Reading a nanobody interface on a helix-turn-helix protein

A proline sits in an exposed loop of our target, an HTH cro/C1-type domain-containing protein, and the starting nanobody gathers around its ring with tryptophans and smaller nonpolar side chains. None of the binders here was made or tested, so all structures and outcomes are computed predictions.

The target sequence is: MPTPQEKADFSERLKFSMSRAPEKMRGATDLALRFNLRYQGEPVSPQTAHKWLTARSIPTVDKLQTLADWFKVDQHWLHYGPSPSGNPQATPKPLARDEHYPASEETLELATKIEALSPHHRYLLEELVEQFYGSMKR

The starting nanobody, numbered sequentially along its chain rather than by an antibody scheme, is: QVQLQESGGGLVQPGGSLRLSCAASGSSLSIIFVGWYRQAPGKQREPVAISADEVSTAYAEPVKGRFTISRDNAQNKVYLQMNSLKPEDTAVYYCWLILDDSPPASWGQGTQVTVSS

Here is the predicted structure of the unmutated complex.
Amino acid sequence: MPTPQEKADFSERLKFSMSRAPEKMRGATDLALRFNLRYQGEPVSPQTAHKWLTARSIPTVDKLQTLADWFKVDQHWLHYGPSPSGNPQATPKPLARDEHYPASEETLELATKIEALSPHHRYLLEELVEQFYGSMKR
Amino acid sequence: QVQLQESGGGLVQPGGSLRLSCAASGSSLSIIFVGWYRQAPGKQREPVAISADEVSTAYAEPVKGRFTISRDNAQNKVYLQMNSLKPEDTAVYYCWLILDDSPPASWGQGTQVTVSS
Repeated sequence: MPTPQEKADFSERLKFSMSRAPEKMRGATDLALRFNLRYQGEPVSPQTAHKWLTARSIPTVDKLQTLADWFKVDQHWLHYGPSPSGNPQATPKPLARDEHYPASEETLELATKIEALSPHHRYLLEELVEQFYGSMKR
Repeated sequence: QVQLQESGGGLVQPGGSLRLSCAASGSSLSIIFVGWYRQAPGKQREPVAISADEVSTAYAEPVKGRFTISRDNAQNKVYLQMNSLKPEDTAVYYCWLILDDSPPASWGQGTQVTVSS
């Protein structure tokens, strides 16, 4: 099972690849729609594409091949990042998290409730948290 | 669960038009994606057109500008209007859909389209 960091790094490489593509994609629905135009297997839902963008999952190898062919990137790089012997591809630097700090039980319970919200209500809550947290950082 | 039935295929001359129809049976369908694939003899199945729940549509390059996907959510029908047909459009055409709560996609049985003089 991939680690949270591996999923985050994949999501950043996917977003980088999307930013270079000539297609303008506004979100997971556009990504899934265009992916399904290139994929010969079972079509994926917007929820599946959303999990890729939000670091919830990494696609299977056949889907990674489709993404790599579409975005004209190396499949190994898309899946795992630069090789240790050094391909100087422009890879977004992942956010460094040196601190290992488990969330409190109250925070985990809140997170569970947040994940149960409708996509619309979850989006609104995420916006509020970003506003409050952003003002704290200054 | 959901059963899909395609119709409207047939034999048509080059330059002609056909309208494919796909009827989805089931109660309270919440359709997220609908689309059409085709498979020509000896070839792999390929995407043709896809429509999301909104007005968002996309088309494979060989059919862009000639084919139009549409849907009638009240009747649970999906259409593919095919204009300016070419012999290379000859294939079995399959409709498919993804429901809000029901991955993977549901598929129809297919309808034959033949473009020949």

That proline is target Pro43, met by binder Trp96, Ile98 and Ala105 in CDR3 and by framework Trp107. On the target's preceding helix, Leu33 and Leu37 lie against Ile50 and Ala58 of the binder's CDR2. In CDR1, binder Phe33 reaches from target Thr29, Ala32 and Leu33 across to Pro46 on the next helix.

Each trial edits the binder and is compared with the parent sequence, the best design so far.

Trial 1 makes Phe33→Leu in CDR1, Tyr59→Arg in CDR2 and Asp100→Ile in CDR3, and ranks lower. The new leucine keeps target Pro46 but loses Thr29, Ala32 and Leu33, suggesting it cannot span the two helices as the ring does. Binder Ile100 gains a backbone hydrogen bond to target Gln47, while position 59 stays peripheral.

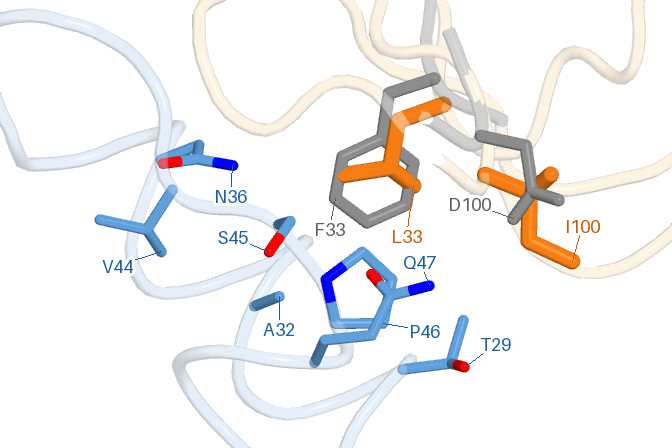
Phe33→Leu and Asp100→Ile near target Thr29, Ala32, Pro46 and Gln47, with old side chains gray, new ones orange and target residues blue. In every panel, a dashed line is a polar contact in that particular model; the text follows the consensus of the predictions, so the two can differ.

With Ile50→Thr and Asp100→Leu, trial 2 ranks lower. Binder Thr50 still touches target Asn36 and Leu37, but trades packing against Leu33 for a hydrogen bond to its backbone. That may be a poor exchange on such a greasy surface. Binder Leu100 finds no lasting contact.

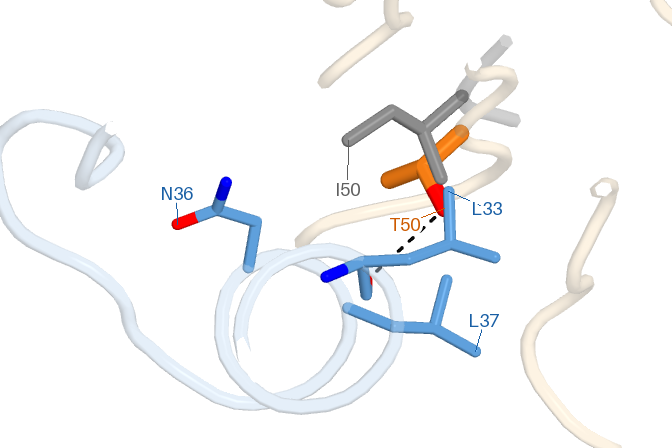
Ile50→Thr beside target Leu33, Asn36 and Leu37.

Trial 3 pairs Ala58→Leu with Pro103→Asp in CDR3 and ranks higher. Binder Leu58 keeps target Leu33 and Leu37 and extends to Arg34, plausibly burying more of the helix than alanine could. Binder Asp103 has no stable partner here, though Ile98 picks up target Val44 and Trp107 now packs against Glu42. The credit cannot be divided, and both edits enter the parent sequence.

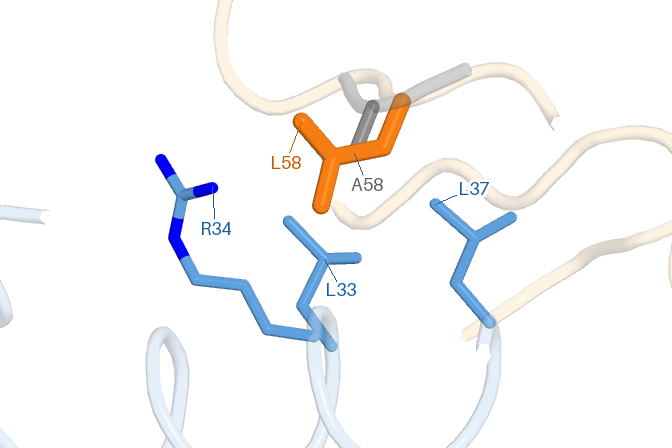
Ala58→Leu beside target Leu33, Arg34 and Leu37.

Ala52→Tyr in CDR2 and Asp101→Thr in CDR3 leave the ranking about level in trial 4. Where alanine only grazes target Leu33, tyrosine rests against Thr29. Binder position 101 gives up its packing and hydrogen bond with target Gln47, but neighbouring Ser102 bonds to that residue instead. Gains and losses may cancel, and the parent sequence stays.

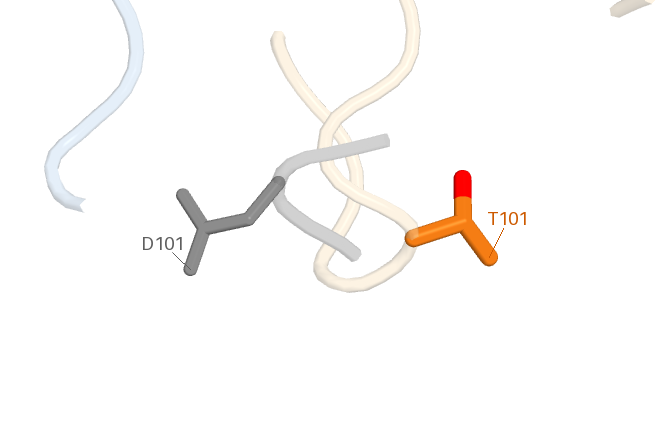
Asp101→Thr, with the old binder laid onto the new pose and no target residue close enough to draw.

Trial 5 combines Phe33→Tyr, Leu58→Asn and Ile98→Pro, and ranks far lower. No reliable arrangement of the complex emerges, so there are no new contacts to read. The edits add polarity at two nonpolar contacts and constrain the backbone facing target Pro43, Val44 and Ser45. Any of these could be responsible.

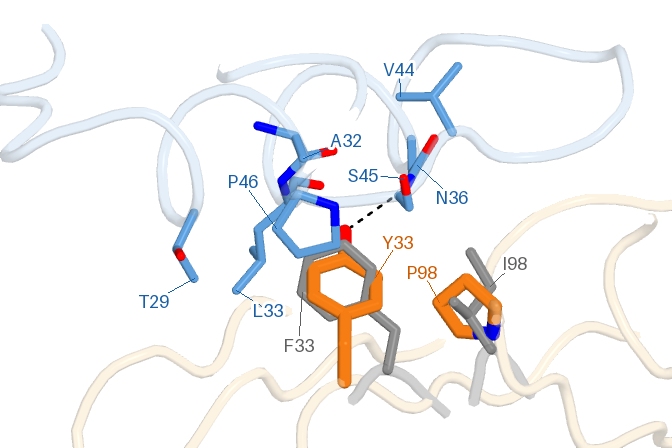
Phe33→Tyr and Ile98→Pro with target Thr29, Ala32, Leu33, Val44, Ser45 and Pro46.

Ala52→Asp, Asp100→Arg and Pro104→Arg together rank higher in trial 6. Binder Arg100 forms a backbone hydrogen bond to target Gln47, and Ala105 forms one to Glu42. Meanwhile binder Ile98 stops packing on target Val44, and Asp101 on Gln47. Binder Asp52 and Arg104 only skim target Leu33 and Glu42, respectively. A positive charge near that glutamate might help, but no salt bridge appears. All three edits are carried forward.

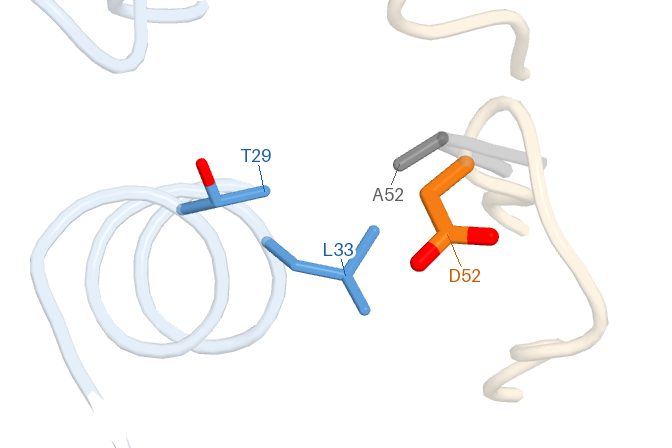
Ala52→Asp near target Thr29 and Leu33.

Trial 7 edits CDR1 with Leu29→Asp, Ile31→Val and Ile32→Val, and the ranking is essentially unchanged. Binder positions 29 and 31 have no regular target contact before or after, and Val32 covers target Pro46 as isoleucine does. The bond from binder Ala105 to target Glu42 disappears without evident cost. The parent sequence is kept.

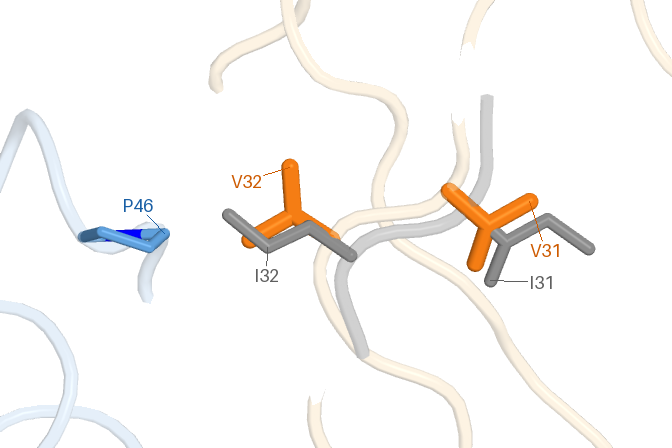
Ile32→Val and Ile31→Val with target Pro46.

Ile50→Leu, Leu58→Trp and Asp103→Tyr send trial 8 far lower, with no dependable pose. In the parent sequence, binder Ile50 and Leu58 share the target's leucine patch, and Asp103 now hydrogen bonds to target Ser45. Reshaping both packing residues while replacing that carboxylate may disturb too much at once.

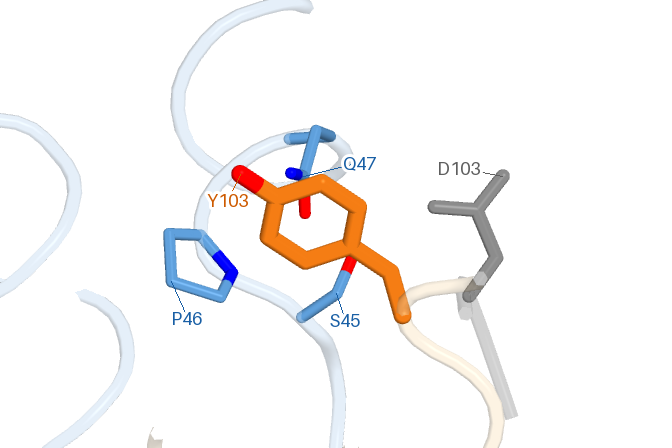
Asp103→Tyr near target Ser45, Pro46 and Gln47, with the variant laid onto the earlier design's pose.

Trial 9 brings Phe33→Trp, Asp52→Thr and Ser102→Gly, and ranks far lower. The tryptophan holds target Ala32, Leu33 and Pro46 but misses Thr29. Binder Leu58 loses target Arg34, and Asp103 loses its bond to Ser45, perhaps because the larger ring shifts the fit or glycine loosens CDR3. New packing of binder Thr52 on target Leu33 and a salt bridge from Arg104 to Glu42 do not compensate.

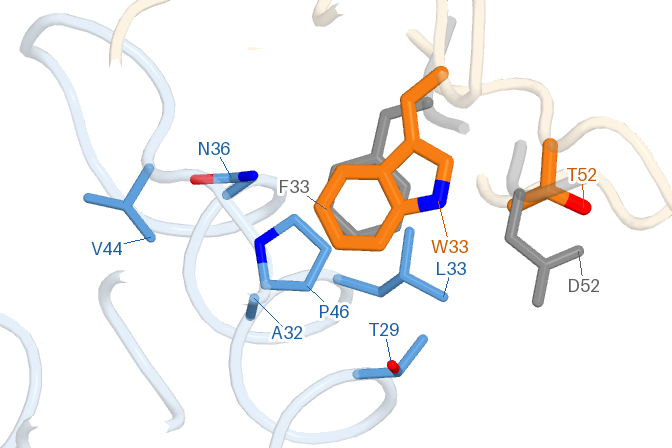
Phe33→Trp and Asp52→Thr near target Thr29, Ala32, Leu33 and Pro46.

Trial 10, with Ile32→Val, Asp52→Ser and Arg100→Glu, ranks about the same. Valine again covers target Pro46, serine stays at the fringe, and the binder Ala105 bond again drops out. Binder Glu100 keeps the hydrogen bond to target Gln47 despite the reversed charge, which makes sense for a bond made by the backbone. Nothing is carried forward.

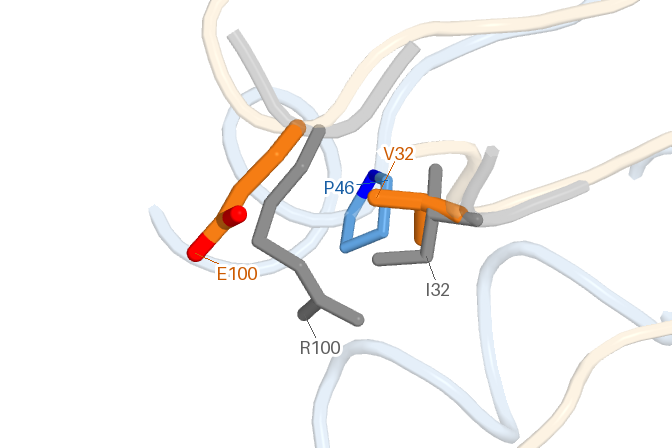
Ile32→Val and Arg100→Glu with target Pro46.

Phe33→Gly, Tyr59→His and Ser102→Thr rank far lower in trial 11. Without a side chain, binder position 33 lets go of both target helices, the likeliest cause. The backbone bonds from binder Arg100 and Ala105 also vanish. Binder His59 remains marginal, and Thr102 drifts out of contact.

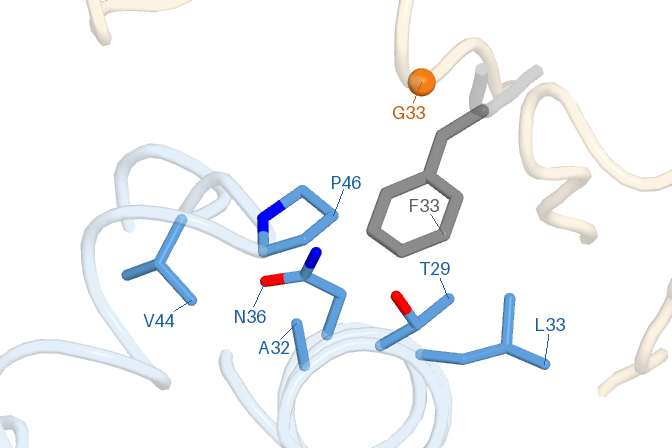
Phe33→Gly facing target Thr29, Ala32, Leu33 and Pro46.

In trial 12, Phe33→Asp and Leu58→Val rank far lower. The aspartate retains only target Pro46 and puts a charge beside a largely nonpolar surface. The shorter valine keeps target Leu33 and Leu37 but falls short of Arg34, and the binder Ala105 bond is lost. Both edits thin the packing on the same helix.

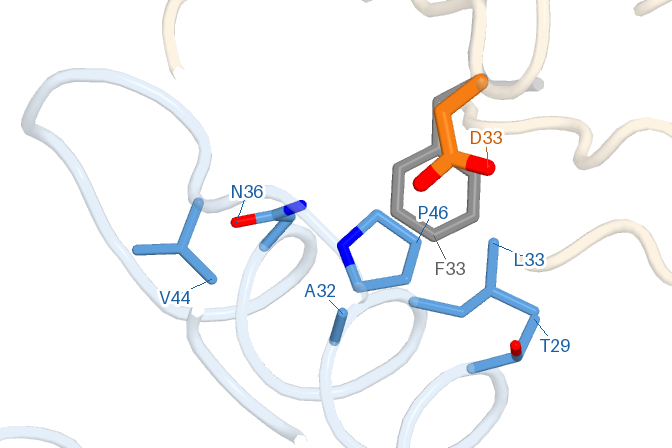
Phe33→Asp facing target Thr29, Ala32, Leu33 and Pro46.

Trial 13 joins Phe33→Gly to Ser51→Thr in CDR2 and ranks far lower. The complex has no trustworthy pose. Binder Ser51 hardly meets target Leu33 in the parent sequence, so the missing ring is the stronger suspect, consistent with trial 11.

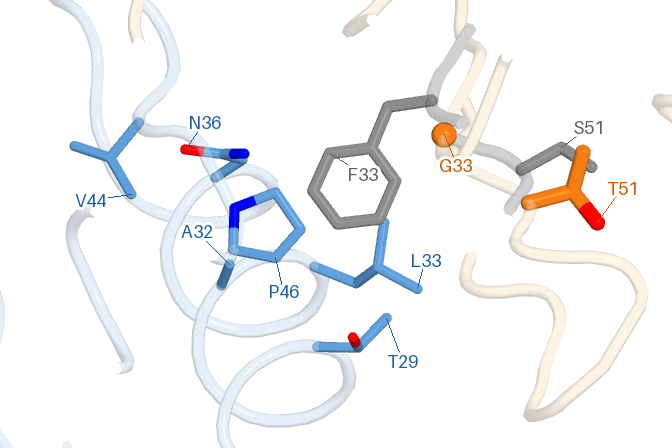
Phe33→Gly and Ser51→Thr with target Thr29, Ala32, Leu33 and Pro46.

Phe33→Trp, Ser51→Arg and Tyr59→Phe put trial 14 far lower. This time tryptophan reaches all of phenylalanine's partners, but binder Ile50 comes off target Leu33. Binder Arg51 makes no sustained contact, and Phe59 just brushes target Leu37. The added bulk may displace CDR2, although the contacts explain little of so large a drop.

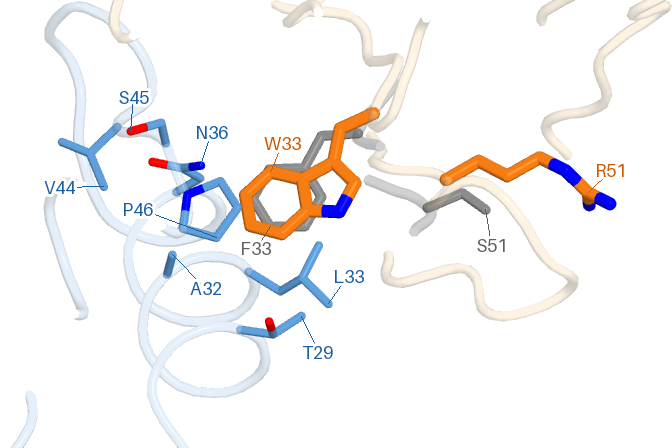
Phe33→Trp and Ser51→Arg near target Thr29, Ala32, Leu33 and Pro46.

Trial 15 tries Phe33→Trp with Ser56→Met and Tyr59→Leu in CDR2, and ranks lower. Tryptophan again keeps the local contacts, binder Asp52 settles against target Leu33, and positions 56 and 59 remain at the edge. However, binder Ile98 leaves target Pro43 and Ser45, and Ala105 loses its bond to Glu42. Each tryptophan variant at 33 sheds contacts elsewhere, suggesting that the bigger ring fits at its neighbours' expense.

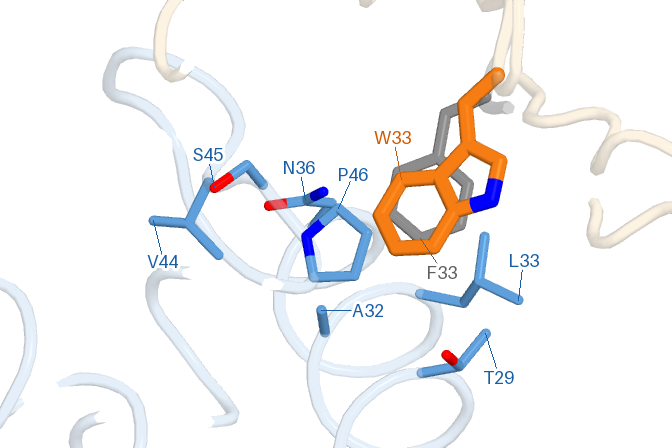
Phe33→Trp among target Thr29, Ala32, Leu33, Ser45 and Pro46.

With Phe33→Ile, Asp103→Asn and Ala105→Arg, trial 16 ranks far lower and yields no convincing pose. Isoleucine lacks the flat ring, asparagine removes the charge facing target Ser45, and arginine is bulky for the spot where alanine meets target Pro43. These possible costs cannot be separated.

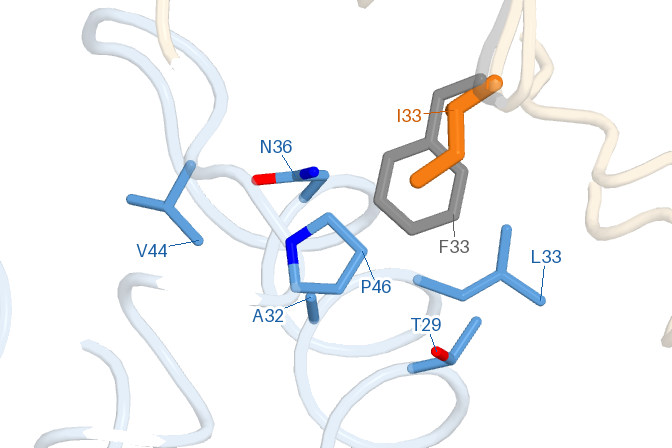
Phe33→Ile near target Thr29, Ala32, Leu33 and Pro46, with the variant laid onto the earlier design's pose.

Trial 17 makes Leu58→Trp and Tyr59→Arg, and ranks lower. The tryptophan touches target Leu33, Arg34 and Leu37 just as leucine does, and arginine, like tyrosine, only skirts Leu37. The contacts do not account for the decline.

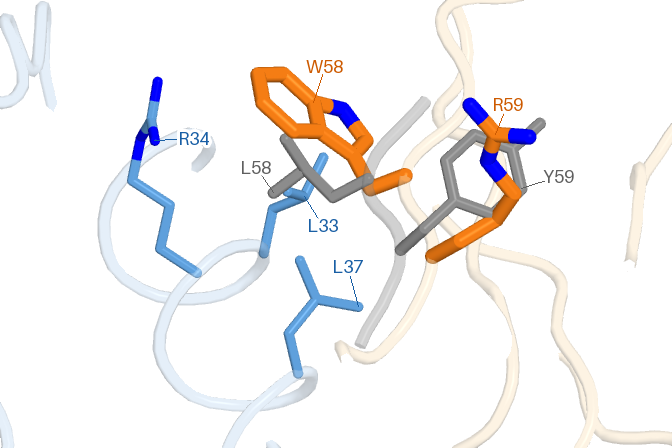
Leu58→Trp and Tyr59→Arg beside target Leu33, Arg34 and Leu37.

The best design overall comes from trial 6 and carries Ala52→Asp, Ala58→Leu, Asp100→Arg, Pro103→Asp and Pro104→Arg. It ranks far higher than the start, with moderate confidence in its predicted interface.

Its sequence is: QVQLQESGGGLVQPGGSLRLSCAASGSSLSIIFVGWYRQAPGKQREPVAISDDEVSTLYAEPVKGRFTISRDNAQNKVYLQMNSLKPEDTAVYYCWLILRDSDRASWGQGTQVTVSS

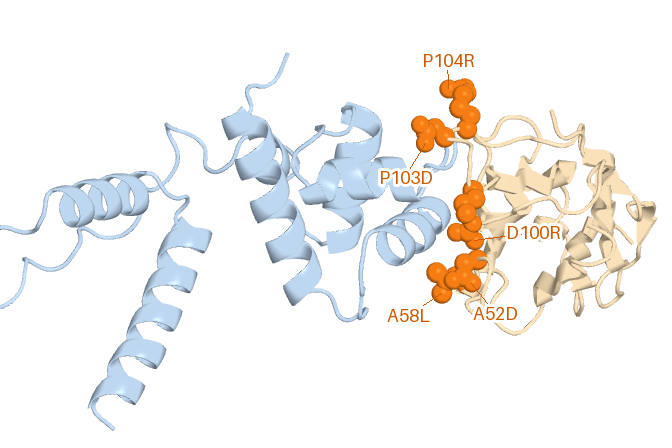
The whole final complex, with the target pale blue, the binder pale orange and side chains that differ from the start as orange spheres.

The predictions favor a binder that covers this target's nonpolar surfaces with well-sized side chains. Phenylalanine at binder position 33 bridges target Thr29, Ala32, Leu33 and Pro46, and every variant replacing it ranks lower, though always alongside other edits. Binder Ile50 and Leu58 suit the patch around target Leu33 and Leu37, where medium aliphatic side chains seem preferable to polar or very large ones.

Around target Pro43, the favored design keeps binder Trp96, Ile98, Ala105 and Trp107. Hydrogen bonds border this packing: binder Asp103 to target Ser45, Trp107 to Glu42, and framework Tyr37 and Arg45 to the backbone of the target loop from Tyr39 to Gly41. Binder positions 52 and 100 appear tolerant, and either isoleucine or valine serves at 32. The predictions argue against shrinking, enlarging or charging position 33, and give no support to crowding CDR2 or replacing binder Tyr59.